Researcher: A tryptophan flanked by glutamates marks this site on the DUF4274 domain-containing protein from Haliscomenobacter.

The target sequence is: MIFIEEKTIDLAIDAISDSDERYDAALESIESQQSELMAYIFGEDEATFSEEEKDFLLYLLLIIWEAVRLKVDPIAPVTSDMLSDAEEASWEKMEANVGKKFRERLDEFFEETKQEDLLAFIEDALLDDEDSPVSKEGREPMFVMLKAVIDCLDKIN

The starting minibinder is: RRDWRRWAELMSPRQLAERFLRLFARYLYLLPRYPEGSPERERAGRAAEAAFRRLPSEYRRRLEEAGGREEQLQAVRDLRAALRAAQ

The predicted pose of the binder on its target:
């Protein structure tokens, strides 16, 4: 996939954060085009994430989706098999780095990714303790899920 | 504002199985790093348990035969492969 640079991500943040209309349009777009991705992210029970954490996950997902939409048309649908493979690969990498702090384990992901600006965006969003609605125990699973989305969108487009 | 339950209610038996396998794998990957009772392990365990209760019975039997963590991870991989082959 074409590289999604920080400037494009900043435009997407502004769109999703400052306009209910653009937020709703992005949500309708991803719901219509990415049913298996939506099932991956939102096919959950109450034990996976809190209500506030789920709202933040959707917010970050819509920023990623909007940023990709600014540069890619059409966007191919990702499959549940692709998402499962991407998530498993990340967990295997996390296990290989056992004993390191969460941030230190991310170094290998940044070395391997072709979308380092998108990955930096989700890292920054999840590690901002003062404003982040994501608990410490929710950060790693949420990072792994959003990274799987980025990896699959990159691979198929 | 958003109806997350709508997405969960629309999941097929196959999607429920795939979701369970993903959540169980997360739990298994967290076990070596977090002690029993830690928030990370407890959250992952509760999520996997909730998903297990929705799992069709044919998948439950295969998982119950696995012994330790390594065998359980292999069972997850084997069941993923079986789900893909059935498509």
């Amino acid at each position: 996939m074409i590289f999604i640079e920080e400037k494009t991500i900043d435009l997407a943040i502004d769109a999703i954060s400052d306009s209910d209309e653009r937020y709703d349009a992005a949500l309708e777009s991803i719901e219509s085009q990415q049913s298996e991705l939506m099932a991956y992210i939102f096919g959950e029970d109450e034990a996976t994430f809190s209500e506030e954490e789920k709202d933040f996950l959707l917010y970050l997902l819509l920023i990623i989706w909007e940023a990709v939409r600014l540069k890619v048309d059409p966007i191919a649908p990702v499959t549940s098999d692709m998402l499962s493979d991407a998530e498993e690969a990340s967990w295997e990498k996390m296990e290989a780095n056992v004993g390191k702090k969460f941030r230190e384990r991310l170094d290998e992901f940044f070395e391997e990714t072709k979308q380092e600006d998108l990955l930096a965006f989700i890292e920054d969003a999840l590690l901002d303790d003062e404003d982040s609605p994501v608990s410490k125990e929710g950060r790693e699973p949420m990072f792994v899920m959003l990274k799987a989305v980025i990896d699959c969108l990159d691979k198929i487009n | 504002r958003r109806d997350w339950r709508r997405w969960a209610e629309l999941m097929s038996p196959r999607q429920l199985a795939e979701r369970f396998l993903r959540l169980f794998a997360r739990y298994l990957y967290l076990l070596p790093r977090y002690p029993e009772g830690s928030p990370e392990r407890e959250r992952a365990g509760r999520a996997a348990e909730a998903a297990f209760r929705r799992l069709p019975s044919e998948y439950r039997r295969r998982l119950e035969e696995a012994g330790g963590r390594e065998e359980q991870l292999q069972a997850v991989r084997d069941l993923r492969a079986a789900l893909r082959a059935a498509q």

Modeller: Every structure and outcome here is a computed prediction, untested by experiment. Each mutant carries substitutions in the binder and is compared with the template, the best design so far.

Researcher: True or false: alanine in place of Leu23, with tyrosine in place of Arg80, boosts affinity.

Modeller: False; predicted affinity drops steeply. Arg80, in helix 5, forms a salt bridge with target Glu88, while Leu23, in helix 2, only grazes target Thr48. The mutant cannot be placed reliably, so its contacts cannot show which loss matters.

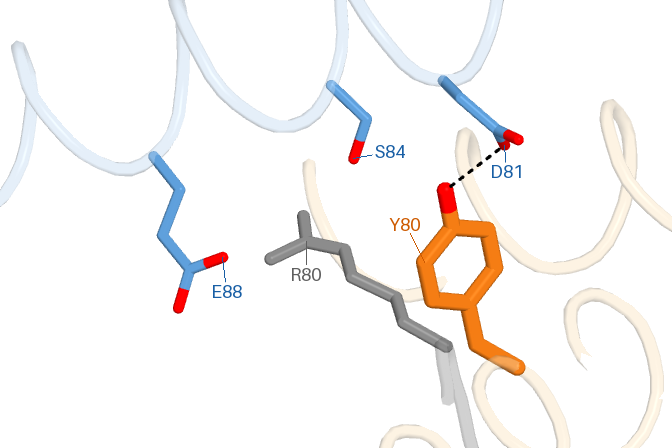
Tyrosine in place of Arg80, with the old side chain gray, the new one orange, and target Asp81, Ser84 and Glu88 blue. The close-ups each come from a single predicted structure, whose polar contacts are dashed; the description keeps to bonds found in a majority of the models.

Researcher: Should glutamate in place of Tyr29 bind worse than the template?

Modeller: Yes, far worse by prediction. Tyr29, in helix 2, hydrogen-bonds to target Glu88 and lies against Trp91, Glu92 and Glu95. No dependable binding mode emerges with glutamate, probably because it removes the ring and puts a negative charge among acids.

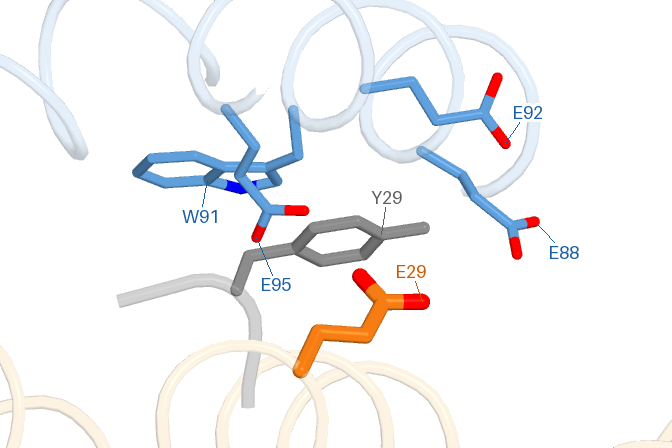
Glutamate in place of Tyr29, beside target Glu88, Trp91, Glu92 and Glu95.

Researcher: Does serine in place of Arg1, with tyrosine in place of Trp7, weaken or strengthen the grip?

Modeller: It strengthens the predicted grip, and this mutant becomes the template. In helix 1, tyrosine keeps tryptophan's contact with target Met38 and Phe42 and adds a hydrogen bond to Glu31. Position 1 merely brushes the target, at Tyr23 before and Glu51 after. Tyrosine seems the likelier contributor, though the substitutions are not separated.

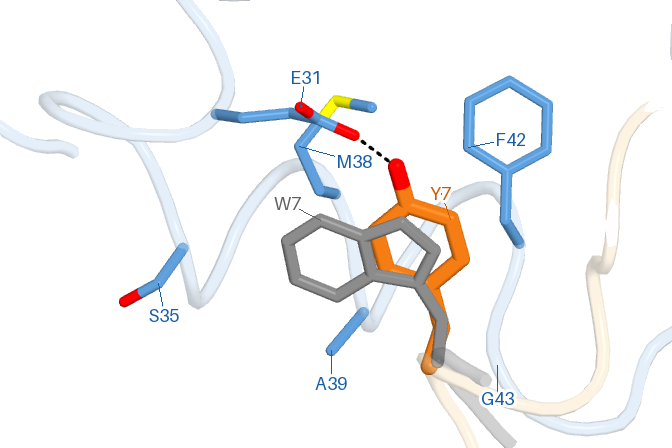
Tyrosine in place of Trp7, with target Glu31, Met38 and Phe42.

Researcher: True or false: phenylalanine in place of Arg2 raises affinity.

Modeller: True, computed affinity goes up, and Phe2 joins the template. Arginine in this terminal loop hydrogen-bonds to target Tyr23 and touches Leu58. Phenylalanine nestles among target Leu27, Glu31, Met38, Phe42 and Leu58, a largely hydrophobic patch that plausibly suits a ring better than a charge.

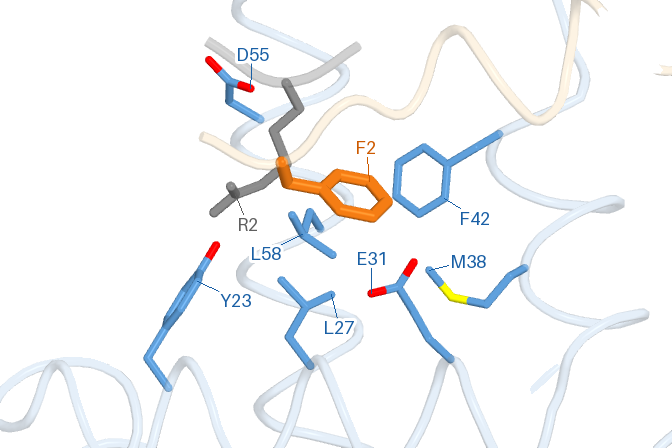
Phenylalanine in place of Arg2, with target Leu27, Met38, Phe42 and Leu58.

Researcher: Should phenylalanine in place of Tyr7, with glutamate in place of Tyr29, bind worse?

Modeller: Yes, it is expected to bind much worse, and no trustworthy complex emerges. Position 7 loses the hydroxyl suited to target Glu31, and position 29 loses its ring against target Trp91. Glu29 is already damaging alone, so this says little about Phe7.

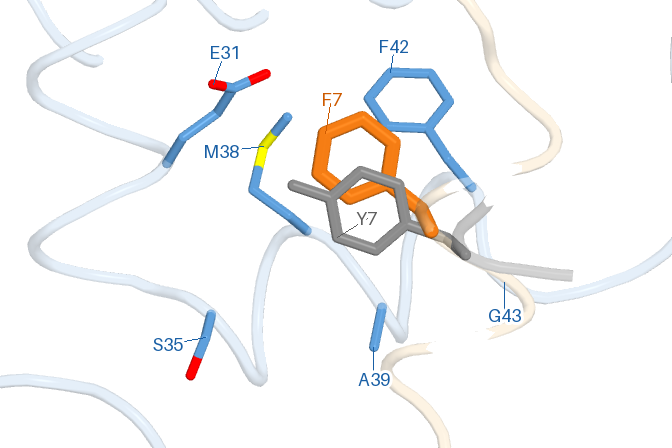
Phenylalanine in place of Tyr7, near target Glu31, Met38, Ala39 and Phe42.

Researcher: Does valine in place of Tyr7 loosen or tighten the hold?

Modeller: It loosens the modelled hold. Tyrosine reaches target Glu31, Met38, Ala39 and Phe42, whereas valine keeps only Phe42. The branched side chain appears too short to cover the patch, and it cannot supply the hydrogen bond.

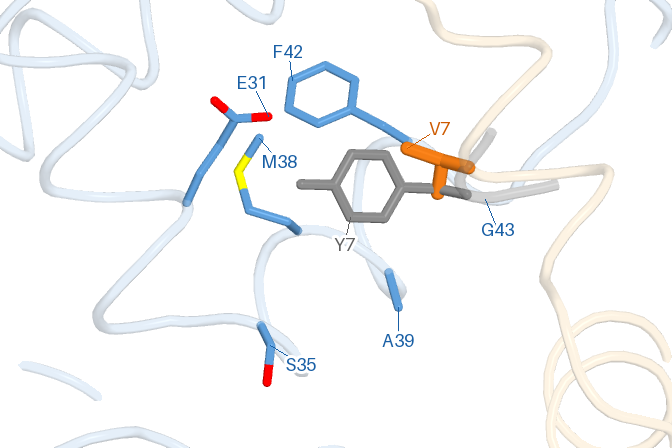
Valine in place of Tyr7, near target Glu31, Met38, Ala39 and Phe42.

Researcher: True or false: glutamate in place of Arg69 improves affinity.

Modeller: False; predicted affinity falls sharply. Arg69, in helix 5, pairs with target Glu95, while glutamate finds no lasting partner. Binder Tyr29 also loses its hydrogen bond to target Glu88. Reversing the charge probably turns attraction into repulsion.

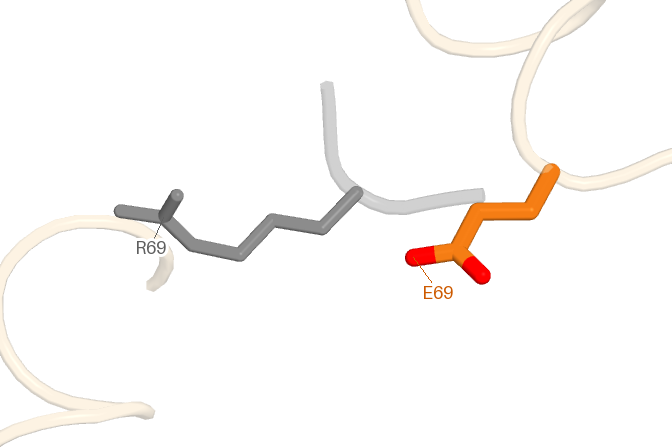
Glutamate in place of Arg69, with the old binder laid onto the new pose and no target residue close enough to draw.

Researcher: Should tryptophan in place of Ala8, methionine in place of Tyr29 and lysine in place of Arg77 make binding worse?

Modeller: Yes, far worse in the model. Trp8 rests on target Gly43, Glu44 and Asp45, a loop alanine hardly reaches. However, Met29 loses the hydrogen bond to target Glu88 while staying against Trp91, and Lys77 gives up arginine's salt bridges to target Glu88 and Glu92. Those losses may outweigh the added packing, but the blame cannot be divided.

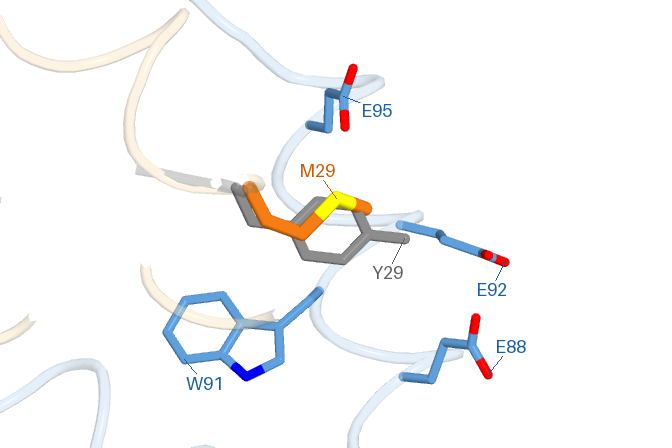
Methionine in place of Tyr29, beside target Glu88, Trp91, Glu92 and Glu95.

Researcher: Does arginine in place of Phe2, with phenylalanine in place of Tyr7, weaken or strengthen binding?

Modeller: It weakens predicted binding. Arg2 makes no stable contact, abandoning the hydrophobic patch. Phe7 still lies against target Glu31, Met38 and Phe42, but without the hydrogen bond. The earlier gain from Phe2 suggests that its removal accounts for at least part of the decline.

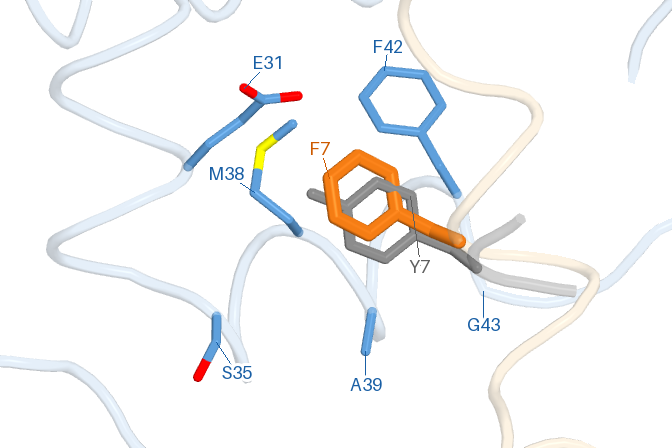
Phenylalanine in place of Tyr7, with target Glu31, Met38 and Phe42.

Researcher: True or false: tyrosine in place of Trp4, histidine in place of Arg43 and glutamate in place of Arg46 boost affinity.

Modeller: False; computed affinity stays about level, so the template stands. Tyr4 keeps contact with target Phe42 and Lys54 and gains hydrogen bonds to Asp55. In helix 3, His43 still touches target Thr48 and Glu137 but lacks arginine's salt bridges to Glu53 and Glu137. Position 46 skims target Ala47 either way. Gains and losses may cancel.

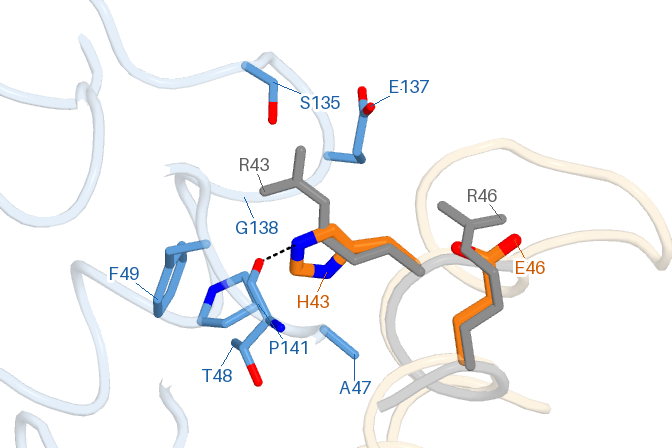
Histidine in place of Arg43 and glutamate in place of Arg46, with target Ala47, Thr48 and Glu137.

Researcher: Should asparagine in place of Arg5, with histidine in place of Arg84, bind worse than the template?

Modeller: Yes, the prediction is much worse. Arg5 forms salt bridges with target Glu46 and Glu51, and asparagine holds neither. Arg84 pairs with target Asp81 and Asp85, whereas histidine only packs against and hydrogen-bonds to Asp81. Losing positive charge at both ends of the binder is a plausible cause.

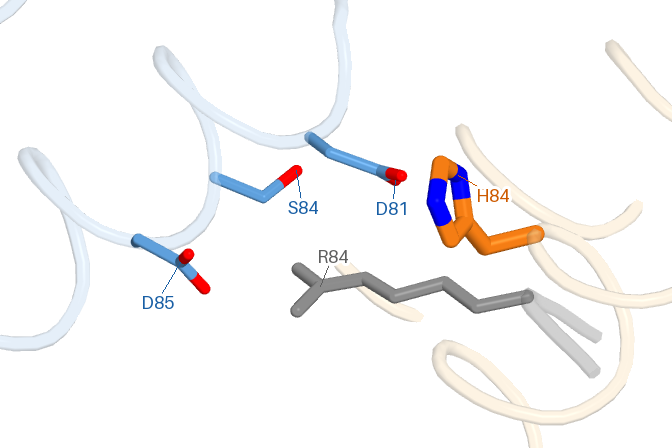
Histidine in place of Arg84, near target Asp81, Ser84 and Asp85.

Researcher: Do isoleucine in place of Ala8, lysine in place of Arg26 and alanine in place of Leu30 weaken or strengthen the grip?

Modeller: They greatly weaken the modelled grip. In helix 2, Lys26 keeps arginine's contacts with target Glu44 and Trp91 but loses Glu87 and Met145, and Ala30 no longer reaches Trp91. Ile8 settles against target Gly43. Thinner packing around the tryptophan may be responsible, though no substitution is isolated.

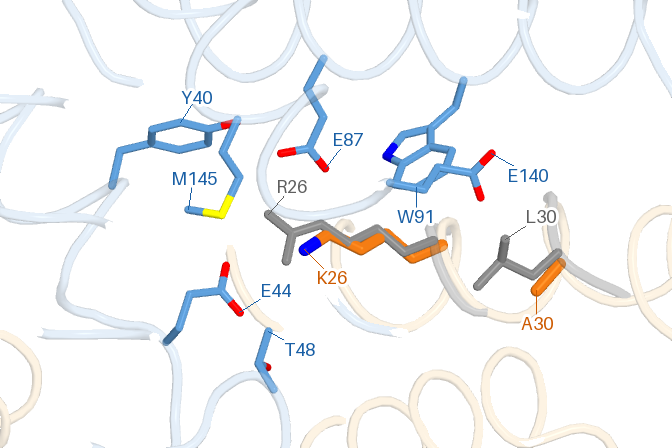
Lysine in place of Arg26 and alanine in place of Leu30, with target Glu44, Glu87, Trp91 and Met145.

Researcher: True or false: glutamine in place of Tyr27, isoleucine in place of Leu31 and lysine in place of Gln72 raise affinity.

Modeller: True, predicted affinity rises, and all three enter the template. None of the old residues touches the target steadily, and of the new ones only Gln27, in helix 2, does, hydrogen-bonding to Thr48. The binder also shifts: its Arg5 gains target Glu44, while its Phe2 leaves target Leu27 and Leu58. The benefit could come from the new bond, the repositioning or both.

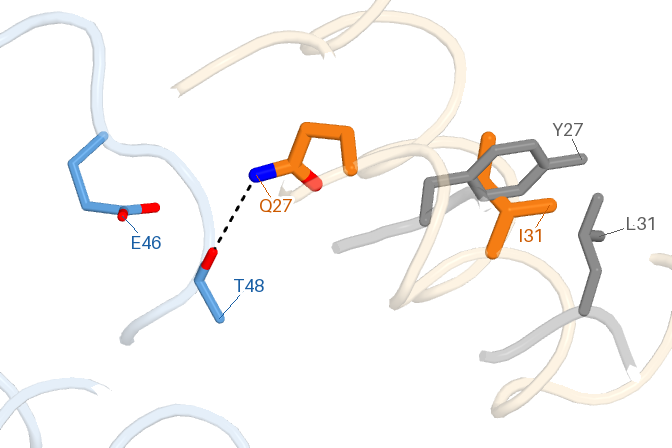
Glutamine in place of Tyr27 and isoleucine in place of Leu31, with target Glu46 and Thr48.

Researcher: Should asparagine in place of Arg33, with glutamine in place of Arg43, bind worse?

Modeller: Yes, computed binding is far worse. Arg33, in helix 2, forms salt bridges with target Glu95 and Glu140, while asparagine manages only a hydrogen bond to Glu140. Arg43 hydrogen-bonds to the backbone of target Ala47 and leans on Thr48; glutamine just brushes Ala47. Either loss could contribute.

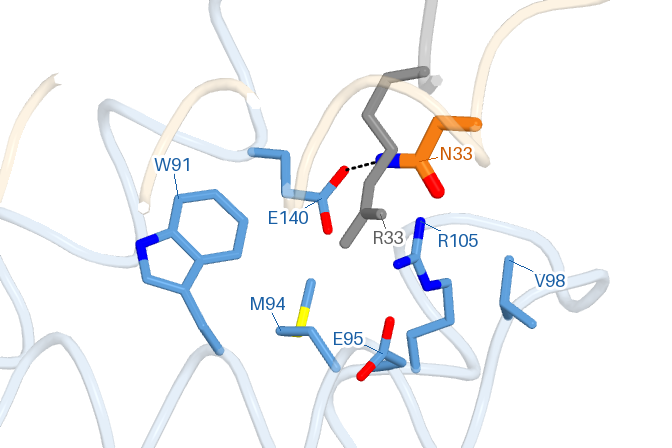
Asparagine in place of Arg33, near target Glu95, Arg105 and Glu140.

Researcher: Do arginine in place of Trp4, phenylalanine in place of Leu30 and isoleucine in place of Arg77 loosen or tighten the hold?

Modeller: They loosen the predicted hold severely. Arg4 trades packing on target Gly43 and Glu44 for Phe42 and Lys54, adding salt bridges to Glu51 and Asp55. Phe30 keeps target Pro141 but loses Trp91, and Ile77 touches target Glu88 without the bridges to it and Glu92. The new charge pairs apparently cannot compensate.

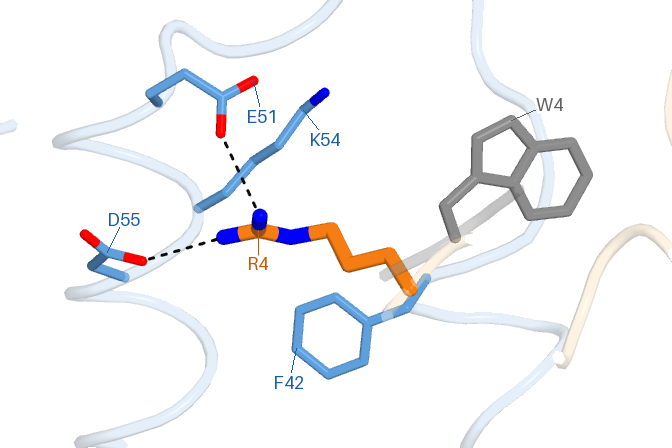
Arginine in place of Trp4, with the old binder laid onto the new pose, near target Phe42, Glu51, Lys54 and Asp55.

Researcher: True or false: asparagine in place of Arg33, alone, improves affinity.

Modeller: False; modelled affinity plunges even with Arg43 retained. Again the salt bridges to target Glu95 and Glu140 give way to a hydrogen bond to Glu140. Arginine's reach and charge seem worth having despite the nearby positive charge of target Arg105.

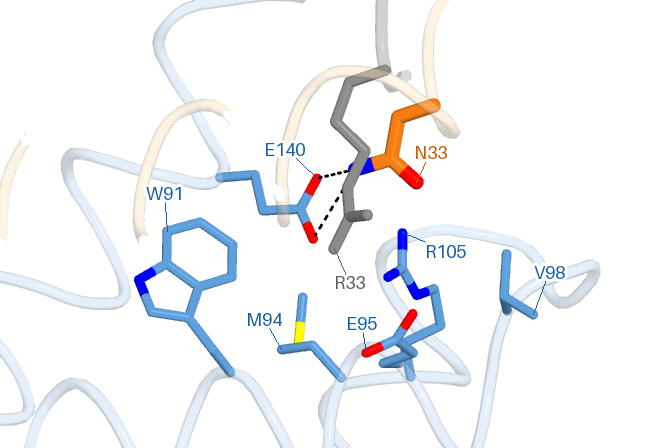
Asparagine in place of Arg33, with target Trp91, Glu95, Arg105 and Glu140.

Researcher: Should leucine in place of Phe20, with glutamate in place of Tyr29, bind worse?

Modeller: Yes, it is predicted to bind far worse, with no reliable placement. In the template, Phe20 in helix 2 rests on target Asp45, and Tyr29 on target Glu88, Trp91 and Glu95. Glu29 probably suffices to explain the drop, leaving the effect of Leu20 unknown.

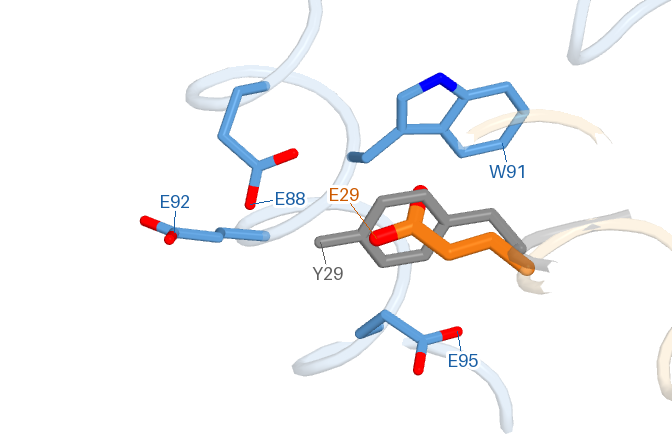
Glutamate in place of Tyr29, with the mutant laid onto the template's pose, beside target Glu88, Trp91, Glu92 and Glu95.

Researcher: Which design is best overall?

Modeller: The template carrying Ser1, Phe2, Tyr7, Gln27, Ile31 and Lys72. It is predicted to bind far better than the start, with a confidently modelled interface.

Its sequence is: SFDWRRYAELMSPRQLAERFLRLFARQLYLIPRYPEGSPERERAGRAAEAAFRRLPSEYRRRLEEAGGREEKLQAVRDLRAALRAAQ

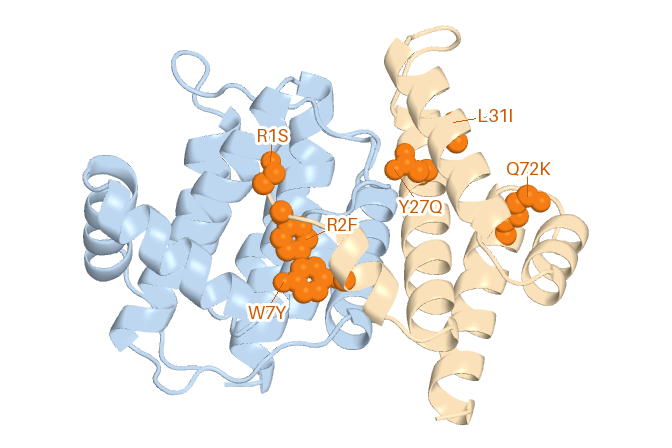
The final complex, with the target pale blue, the binder pale orange and side chains that differ from the start as orange spheres.

Researcher: What does this target want from a binder?

Modeller: The predictions favor packing around target Trp91, supplied by binder Arg26, Tyr29 and Leu30, with long, positive side chains meeting the surrounding acids. The clearest cases are binder Arg33 and Arg69, both paired with target Glu95; support for arginines at 5, 26, 77, 80 and 84 comes only from combined substitutions. They also favor aromatic rings at binder Phe2 and Tyr7, near target Met38, Ala39 and Phe42, and possibly polar Gln27 facing target Thr48. They disfavor glutamate at 29 or 69, a short neutral residue at 33, valine at 7 and arginine at 2.